The target is a Rieske domain-containing protein from a Pelagibacterales bacterium. Domains of this family typically hold an iron-sulfur cluster.

Target sequence: MIKKKIGTINELDKNNQFSRWVNDHDILIYKHDNKIEAISNICPHFGGPIGYHEIKIVDNKPVFTCLWHNLQFCIKSGECTTHNNLKLRKYNVEVEDEAIFVYIN

The starting design is an 87-residue helical minibinder: DIADDLKELLKIFKEIVEAAKNGDKKETKKKKRRFIRVMHRIIYKLKRKYKELEDSGGSEEELEELAQLMKMIMYIHEQLMQILMQQ

Folding the sequences together gives this model.
């Protein structure tokens, strides 16, 4: 596991989410329920961006919606709600002072 | 600028097709990742421009031009994926 700085708390305070490319990963950082989490920004279907749209609430469940084919992914588990076997990778996040770090292989 | 990014996207498209024809799976995977990176960069630039035009009262023709560019990016990527599926 490699620890990488990906952004700052200030970046989240403006929009509740941002994405950044780190090595071979495009990672979406987001804040929900006072927790900072990280998920892949690359849809496993065809590679469309996951964080293009803001988080949407569908049946009381917060989801990301892929721009390209509107596949929806649970923000907590990364599982696709409409297609079996599709899942977004979740990344471990650490906050130190004002900086946000992610752990990648 | 978006025009330069589009040139880079098409260059990478050609590089991926060539790597796949040569059976170079490692290079194909590496170049496909780069393709997605450039593609996302264009998509987010288009999103920002679209919002700026909406907020400034841009014409419907200008907004439609940005929407058509987005559709073209999606089409290019789907064409690439179809080519790679035939490999």
């Amino acid at each position: 596991m490699i620890k990488k700085k990906i952004g700052t708390i200030n970046e989240l305070d403006k929009n509740n989410q941002f994405s950044r490319w780190v090595n071979d990963h495009d990672i979406l950082i987001y804040k929900h329920d006072n927790k900072i989490e990280a998920i892949s920004n690359i849809c496993p279907h065809f590679g469309g961006p996951i964080g293009y749209h803001e988080i949407k609430i569908v049946d009381n469940k917060p989801v990301f919606t892929c721009l390209w084919h509107n596949l929806q992914f649970c923000i907590k588990s990364g599982e696709c709600t409409t297609h079996n076997n599709l899942k977004l990778r979740k990344y471990n996040v650490e906050v130190e002072d004002e900086a946000i770090f992610v752990y990648i292989n | 600028d978006i025009a330069d990014d589009l040139k880079e996207l098409l260059k990478i498209f050609k590089e991926i097709v060539e790597a796949a024809k040569n059976g170079d799976k490692k290079e194909t995977k590496k170049k496909k990742r780069r393709f997605i990176r450039v593609m996302h960069r264009i998509i987010y630039k288009l999103k920002r421009k679209y919002k700026e035009l909406e907020d400034s009262g841009g014409s419907e023709e200008e907004l439609e031009e940005l929407a058509q560019l987005m559709k073209m990016i999606m089409y290019i990527h789907e064409q690439l994926m179809q080519i790679l599926m035939q490999q």

The site is mostly loops, which present the target's aromatic F46, Y52 and W68 along with N41, I42, G47, P49, L67 and H69. Nearby strands add S19, W21 and D26. The binder meets this surface with its second and third helices, and each trial edits the running best, the top design so far. All structures and binding effects here are computed, and none has been checked by experiment.

What does H77→V do in the third helix? The binder's H77 lies against the target's F46 and hydrogen bonds to its backbone. The edit is predicted to boost binding and becomes the running best. V77 gives up the hydrogen bond but touches both F46 and W68, while the binder's I43 picks up the target's L67. A compact nonpolar side chain probably suits the space between these aromatic rings.

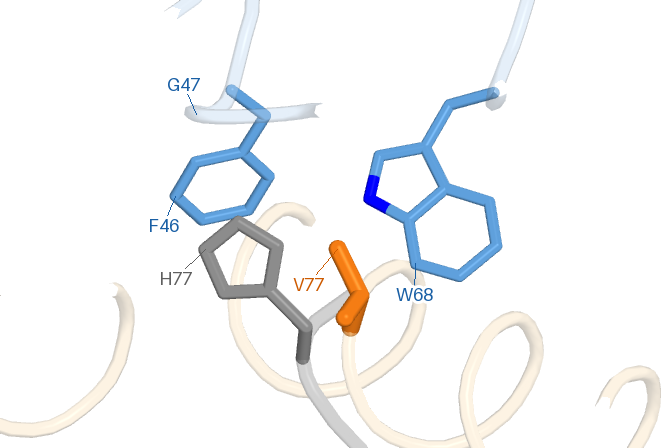
H77→V beside the target's F46, G47 and W68, with the old side chain gray, the new one orange and target residues blue. Throughout, dashed lines are the polar contacts of just the one model drawn; a bond that most other predictions lack is treated as absent in the text.

How does the second helix respond to R33→Q + M39→A? In the running best, R33 rests on the target's W21 and M39 on its W68. Predicted affinity is far lower, and the pair is dropped. Q33 only grazes the target and A39 has no lasting contact. The binder's M70 also loses Y52, and its I73 and M74 lose W68. That wider loosening may explain the drop, though neither edit can be blamed alone.

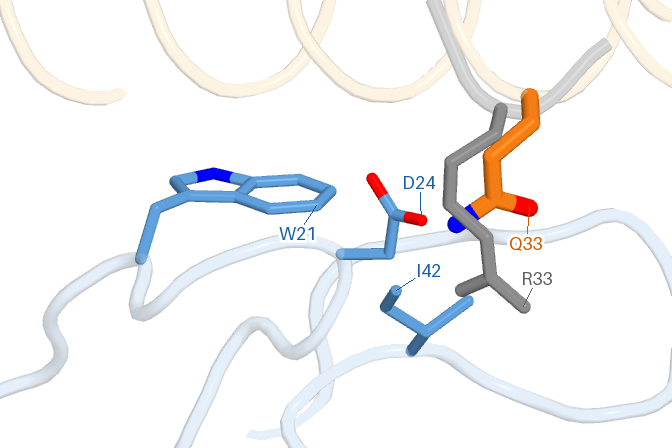
R33→Q with the target's W21, D24 and I42.

What about M39→S + M81→H? The binder's M39 sits against the target's W68, and M81 against F46. This pair comes out far ahead in the prediction, and both edits are carried forward. S39 hardly reaches W68, but H81 keeps F46 and adds packing and a hydrogen bond with the target's H69. The binder's K32 and L84 also settle onto F46, while contacts with the target's W21, I42 and P49 thin out. Histidine's mix of a flat ring and polar nitrogens plausibly fits here, although its share of the gain is not isolated.

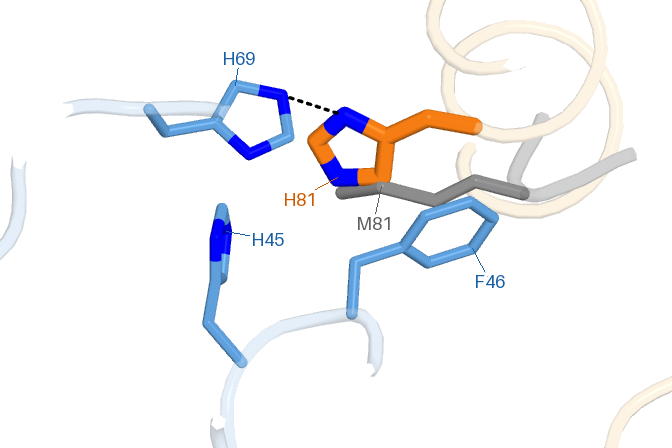
M81→H with the target's H45, F46 and H69.

Does D1→S matter? The binder's first residue sits in a loop and has no regular contact with the target. The edit is predicted to be neutral and is not kept. Serine makes no contact either, so the charge here probably matters little.

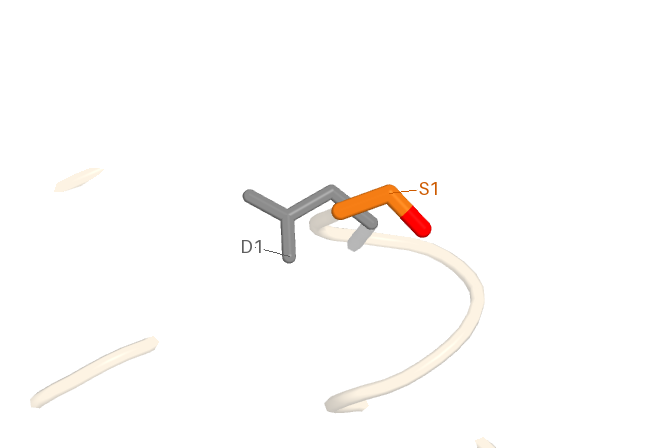
D1→S, with no target residue near enough to show.

What happens with I73→R + V77→L? The binder's I73 now only brushes the target's W68, while V77 touches F46 and W68. The pair is predicted to diminish binding sharply and is set aside. R73 finds no partner, and L77 holds only W68. The binder's K32 and L80 come off F46 and its M70 leaves Y52, despite new contacts from I36 and M85. Leucine may fit less well than valine, or arginine may be unwelcome beside a nonpolar patch.

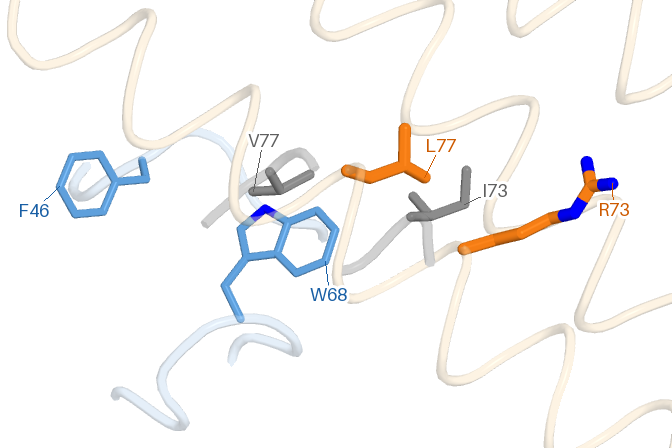
I73→R + V77→L near the target's F46 and W68.

How do S39→E + M74→L fare? Both binder positions face the target's W68, S39 at the edge of its reach and M74 packed against it. They come out far behind in the prediction, so the running best stands. E39 hydrogen bonds to W68, but L74 scarcely meets the ring. Although a few contacts form elsewhere, the binder's K32 and V77 lose F46 and its M70 loses Y52. The new hydrogen bond apparently cannot make up for the disturbed packing.

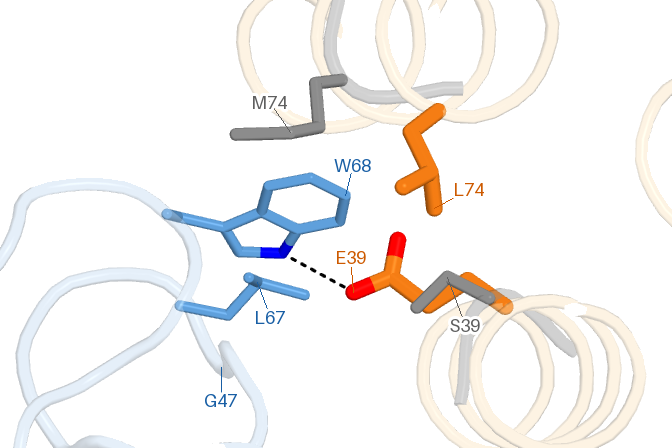
S39→E + M74→L with the target's G47, L67 and W68.

What is the effect of Y44→E + K47→E? The binder's Y44 lies on the target's P49 and Y52, and hydrogen bonds to N41 and the Y52 backbone. K47 also packs on Y52 and bonds to its backbone. The change is predicted to be deleterious and is not adopted. E47 still touches Y52, but the hydrogen bonds are gone, and E44 puts a negative charge near the target's D26. Repulsion and lost bonding are both plausible causes.

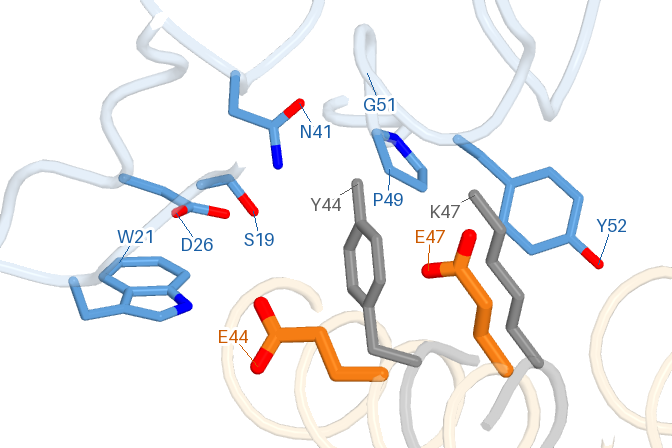
Y44→E + K47→E with target residues including D26, N41, P49 and Y52.

Where does V77→M + E78→D lead? The binder's V77 spans the target's F46 and W68, and E78 hydrogen bonds to H69. Predicted affinity is lower, and neither edit stays. M77 touches all three target residues, but the shorter D78 loses its hold. The binder's H81 also parts from H69, and L80 from F46. Aspartate probably falls short of H69, and methionine may crowd its neighbors.

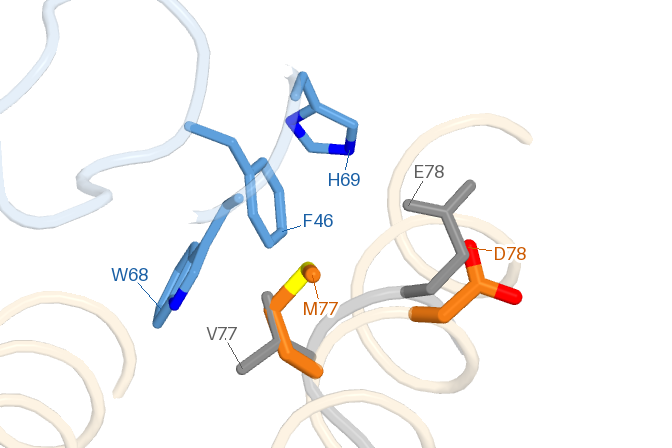
V77→M + E78→D with the target's F46, W68 and H69.

What comes of K32→F + I43→A? The binder's K32 leans on the target's F46, while I43 touches Y52, L67 and W68. Together the edits are predicted to be beneficial, giving a new running best. F32 stays on F46, now ring against ring, and A43 keeps only Y52. Meanwhile, the binder's I36 regains the target's I42, H40 gains G48 and M70 gains L67. Better aromatic packing could be responsible, as could a small side chain that lets the helices settle, but the pair does not separate the two.

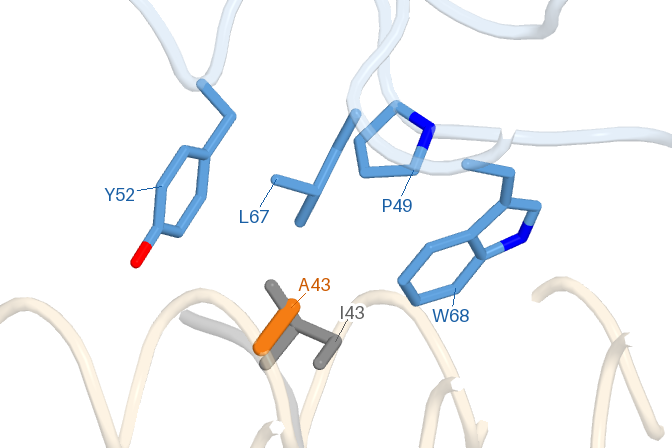
I43→A with the target's P49, Y52, L67 and W68.

Does M70→L make a difference? The binder's M70 rests on the target's Y52 and L67. Predicted affinity is about the same, and methionine stays. L70 keeps Y52 and lets go of L67, which suggests that the L67 contact is dispensable here.

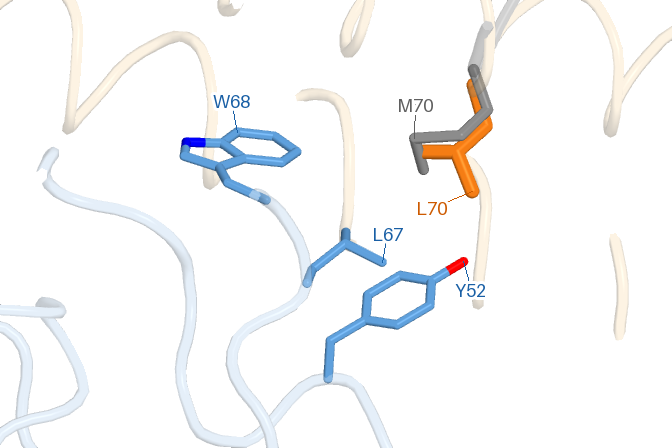
M70→L with the target's Y52, L67 and W68.

What about reversing a charge with K71→D? The binder's K71 is in the third helix but makes no lasting target contact. The prediction hardly moves, and the edit is left out. D71 is just as disengaged, so the target probably senses little of either charge.

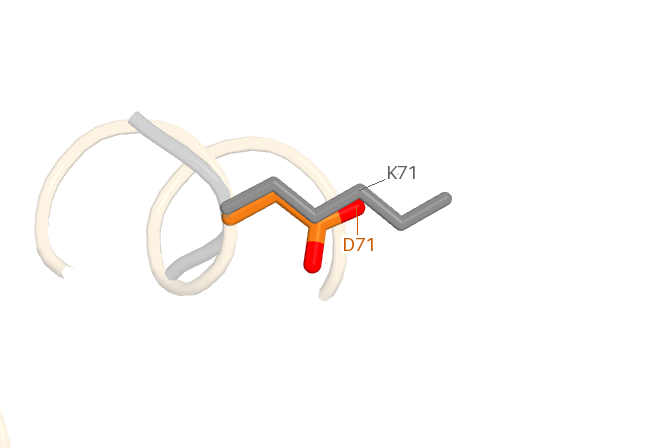
K71→D, with no target residue close enough to draw.

How does Y44→Q + K51→R play out? The binder's Y44 covers the target's P49, G51 and Y52 and bonds to N41 and the Y52 backbone, whereas K51 has no steady partner. The pair is predicted to be neutral and is not carried forward. Q44 trades the tyrosine's contacts for a hydrogen bond to the target's S19, and A43 slips off Y52. R51 reaches the target's K14, and both R51 and K47 form salt bridges with its D13. These new polar links may offset the lost ring packing.

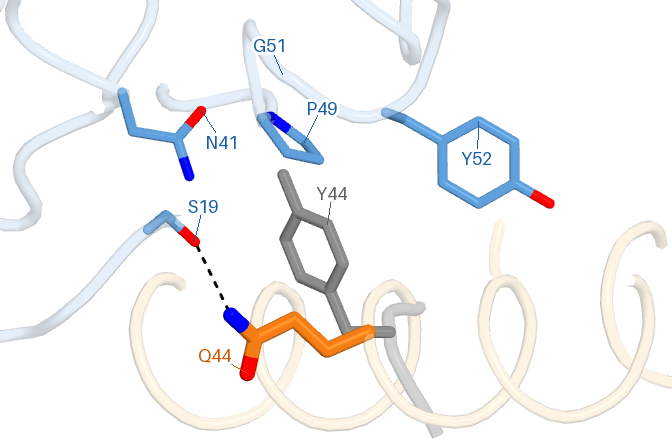
Y44→Q with the target's S19, N41, P49, G51 and Y52.

Does the second helix respond to R48→D? The binder's R48 has no stable contact with the target. Predicted binding is essentially unchanged, so arginine remains. D48 also makes no contact, which probably explains why the reversal is tolerated.

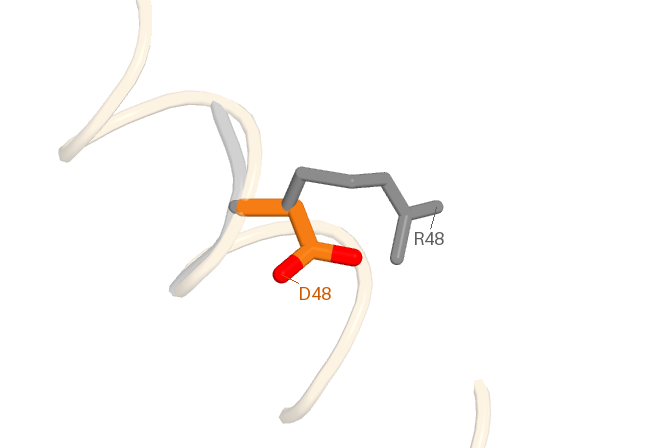
R48→D, with no target residue in drawing range.

What does K14→N do in the first helix? This K14 is the binder's own, and it does not engage the target. The edit comes out level in the prediction and is passed over. Asparagine stays out of contact too, as expected on a helix away from the interface.

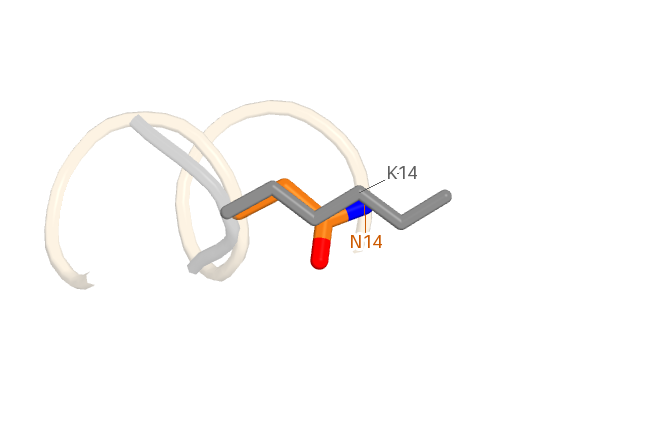
The binder's K14→N, with no target residue nearby to show.

What follows from K51→R + Q86→A? Neither binder residue holds onto the target in the running best. Predicted affinity stays about where it was, and both edits are dropped. A86 remains out of contact, and R51 merely skims the target's N15. The earlier salt bridge to D13 does not recur, so arginine alone seems insufficient to secure it.

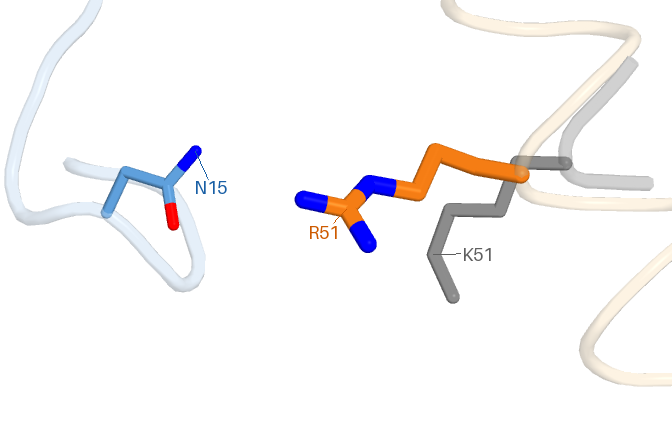
K51→R near the target's N15.

And Y50→R + K51→R? These neighbors in the binder's second helix both lack a steady target partner. The result is again predicted to be neutral, leaving the running best in place. R50 makes no contact, while R51 lies along the target's K14, close to its positive charge. Any benefit from packing may be canceled by repulsion.

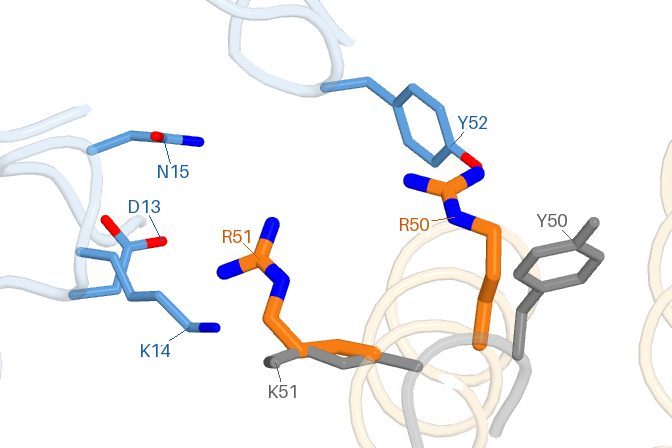
Y50→R + K51→R with the target's D13, K14, N15 and Y52.

Does lengthening a side chain with D55→E change anything? The binder's D55 has no regular contact with the target. The prediction shows no real difference, and the edit is not retained. Glutamate carries the same charge and still finds no partner.

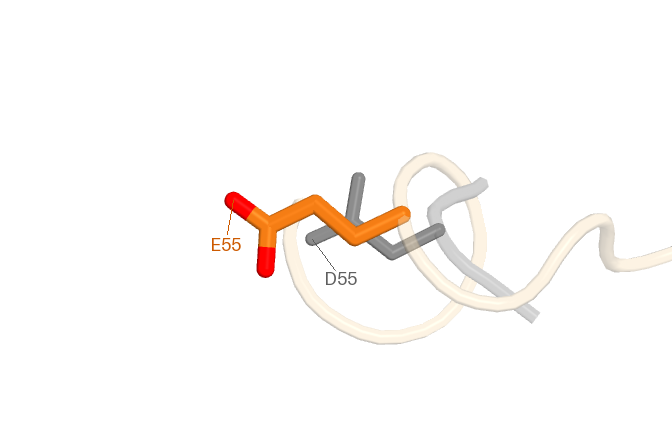
D55→E, with no target residue close enough to appear.

What happens with M74→Q + L84→V? The binder's M74 lies against the target's W68, and L84 against F46. The pair comes out about even in the prediction and is not kept. Q74 and V84 each preserve the old contact. Glutamine is unbranched and about as long as methionine, so reach may matter more than a nonpolar tip at position 74.

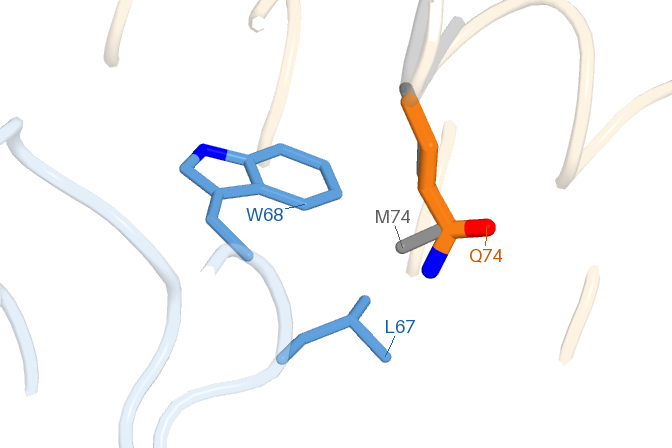
M74→Q with the target's L67 and W68.

The overall best design carries K32→F + M39→S + I43→A + H77→V + M81→H. It comes out far ahead of the start in the prediction, with a confidently modeled interface.

Final sequence: DIADDLKELLKIFKEIVEAAKNGDKKETKKKFRRFIRVSHRIAYKLKRKYKELEDSGGSEEELEELAQLMKMIMYIVEQLHQILMQQ

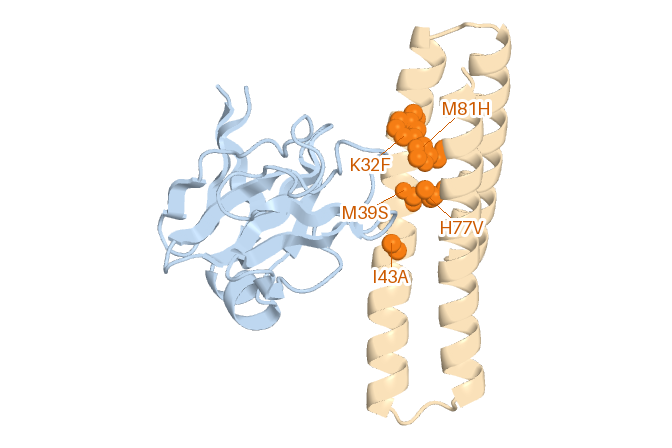
The whole final complex, with the target pale blue, the binder pale orange and side chains that differ from the start as orange spheres.

The predictions favor a binder that packs around this target's aromatic side chains. The target's F46 is met by the binder's F32, V77, L80, H81 and L84, and its W68 by I73, M74 and V77. Compact, nonpolar valine is preferred at 77, the only gain traced to a single edit. Next to that patch, glutamate at 78 and histidine at 81 have the reach and polarity to bond with the target's H69.

Along the second helix, the binder's I36 and R37 cover the target's W21, and H40 bonds to D26 and the G47 backbone, though none of these three was edited. The binder's Y44 and K47 combine packing with hydrogen bonds around the target's Y52, helped by a nonpolar side chain at 70. Small residues at 39 and 43 and an aromatic one at 32 belong to the favored pairs.

The predictions argue against acidic residues at 44 and 47, with 44 so close to the target's D26. They also disfavor the pairs that enlarge 77 while putting arginine at 73 or shortening 78, and those that put alanine or glutamate at 39 alongside Q33 or L74, respectively. Edits away from the interface make little predicted difference, and an added contact is no sure gain, particularly when packing on F46, Y52 or W68 gives way.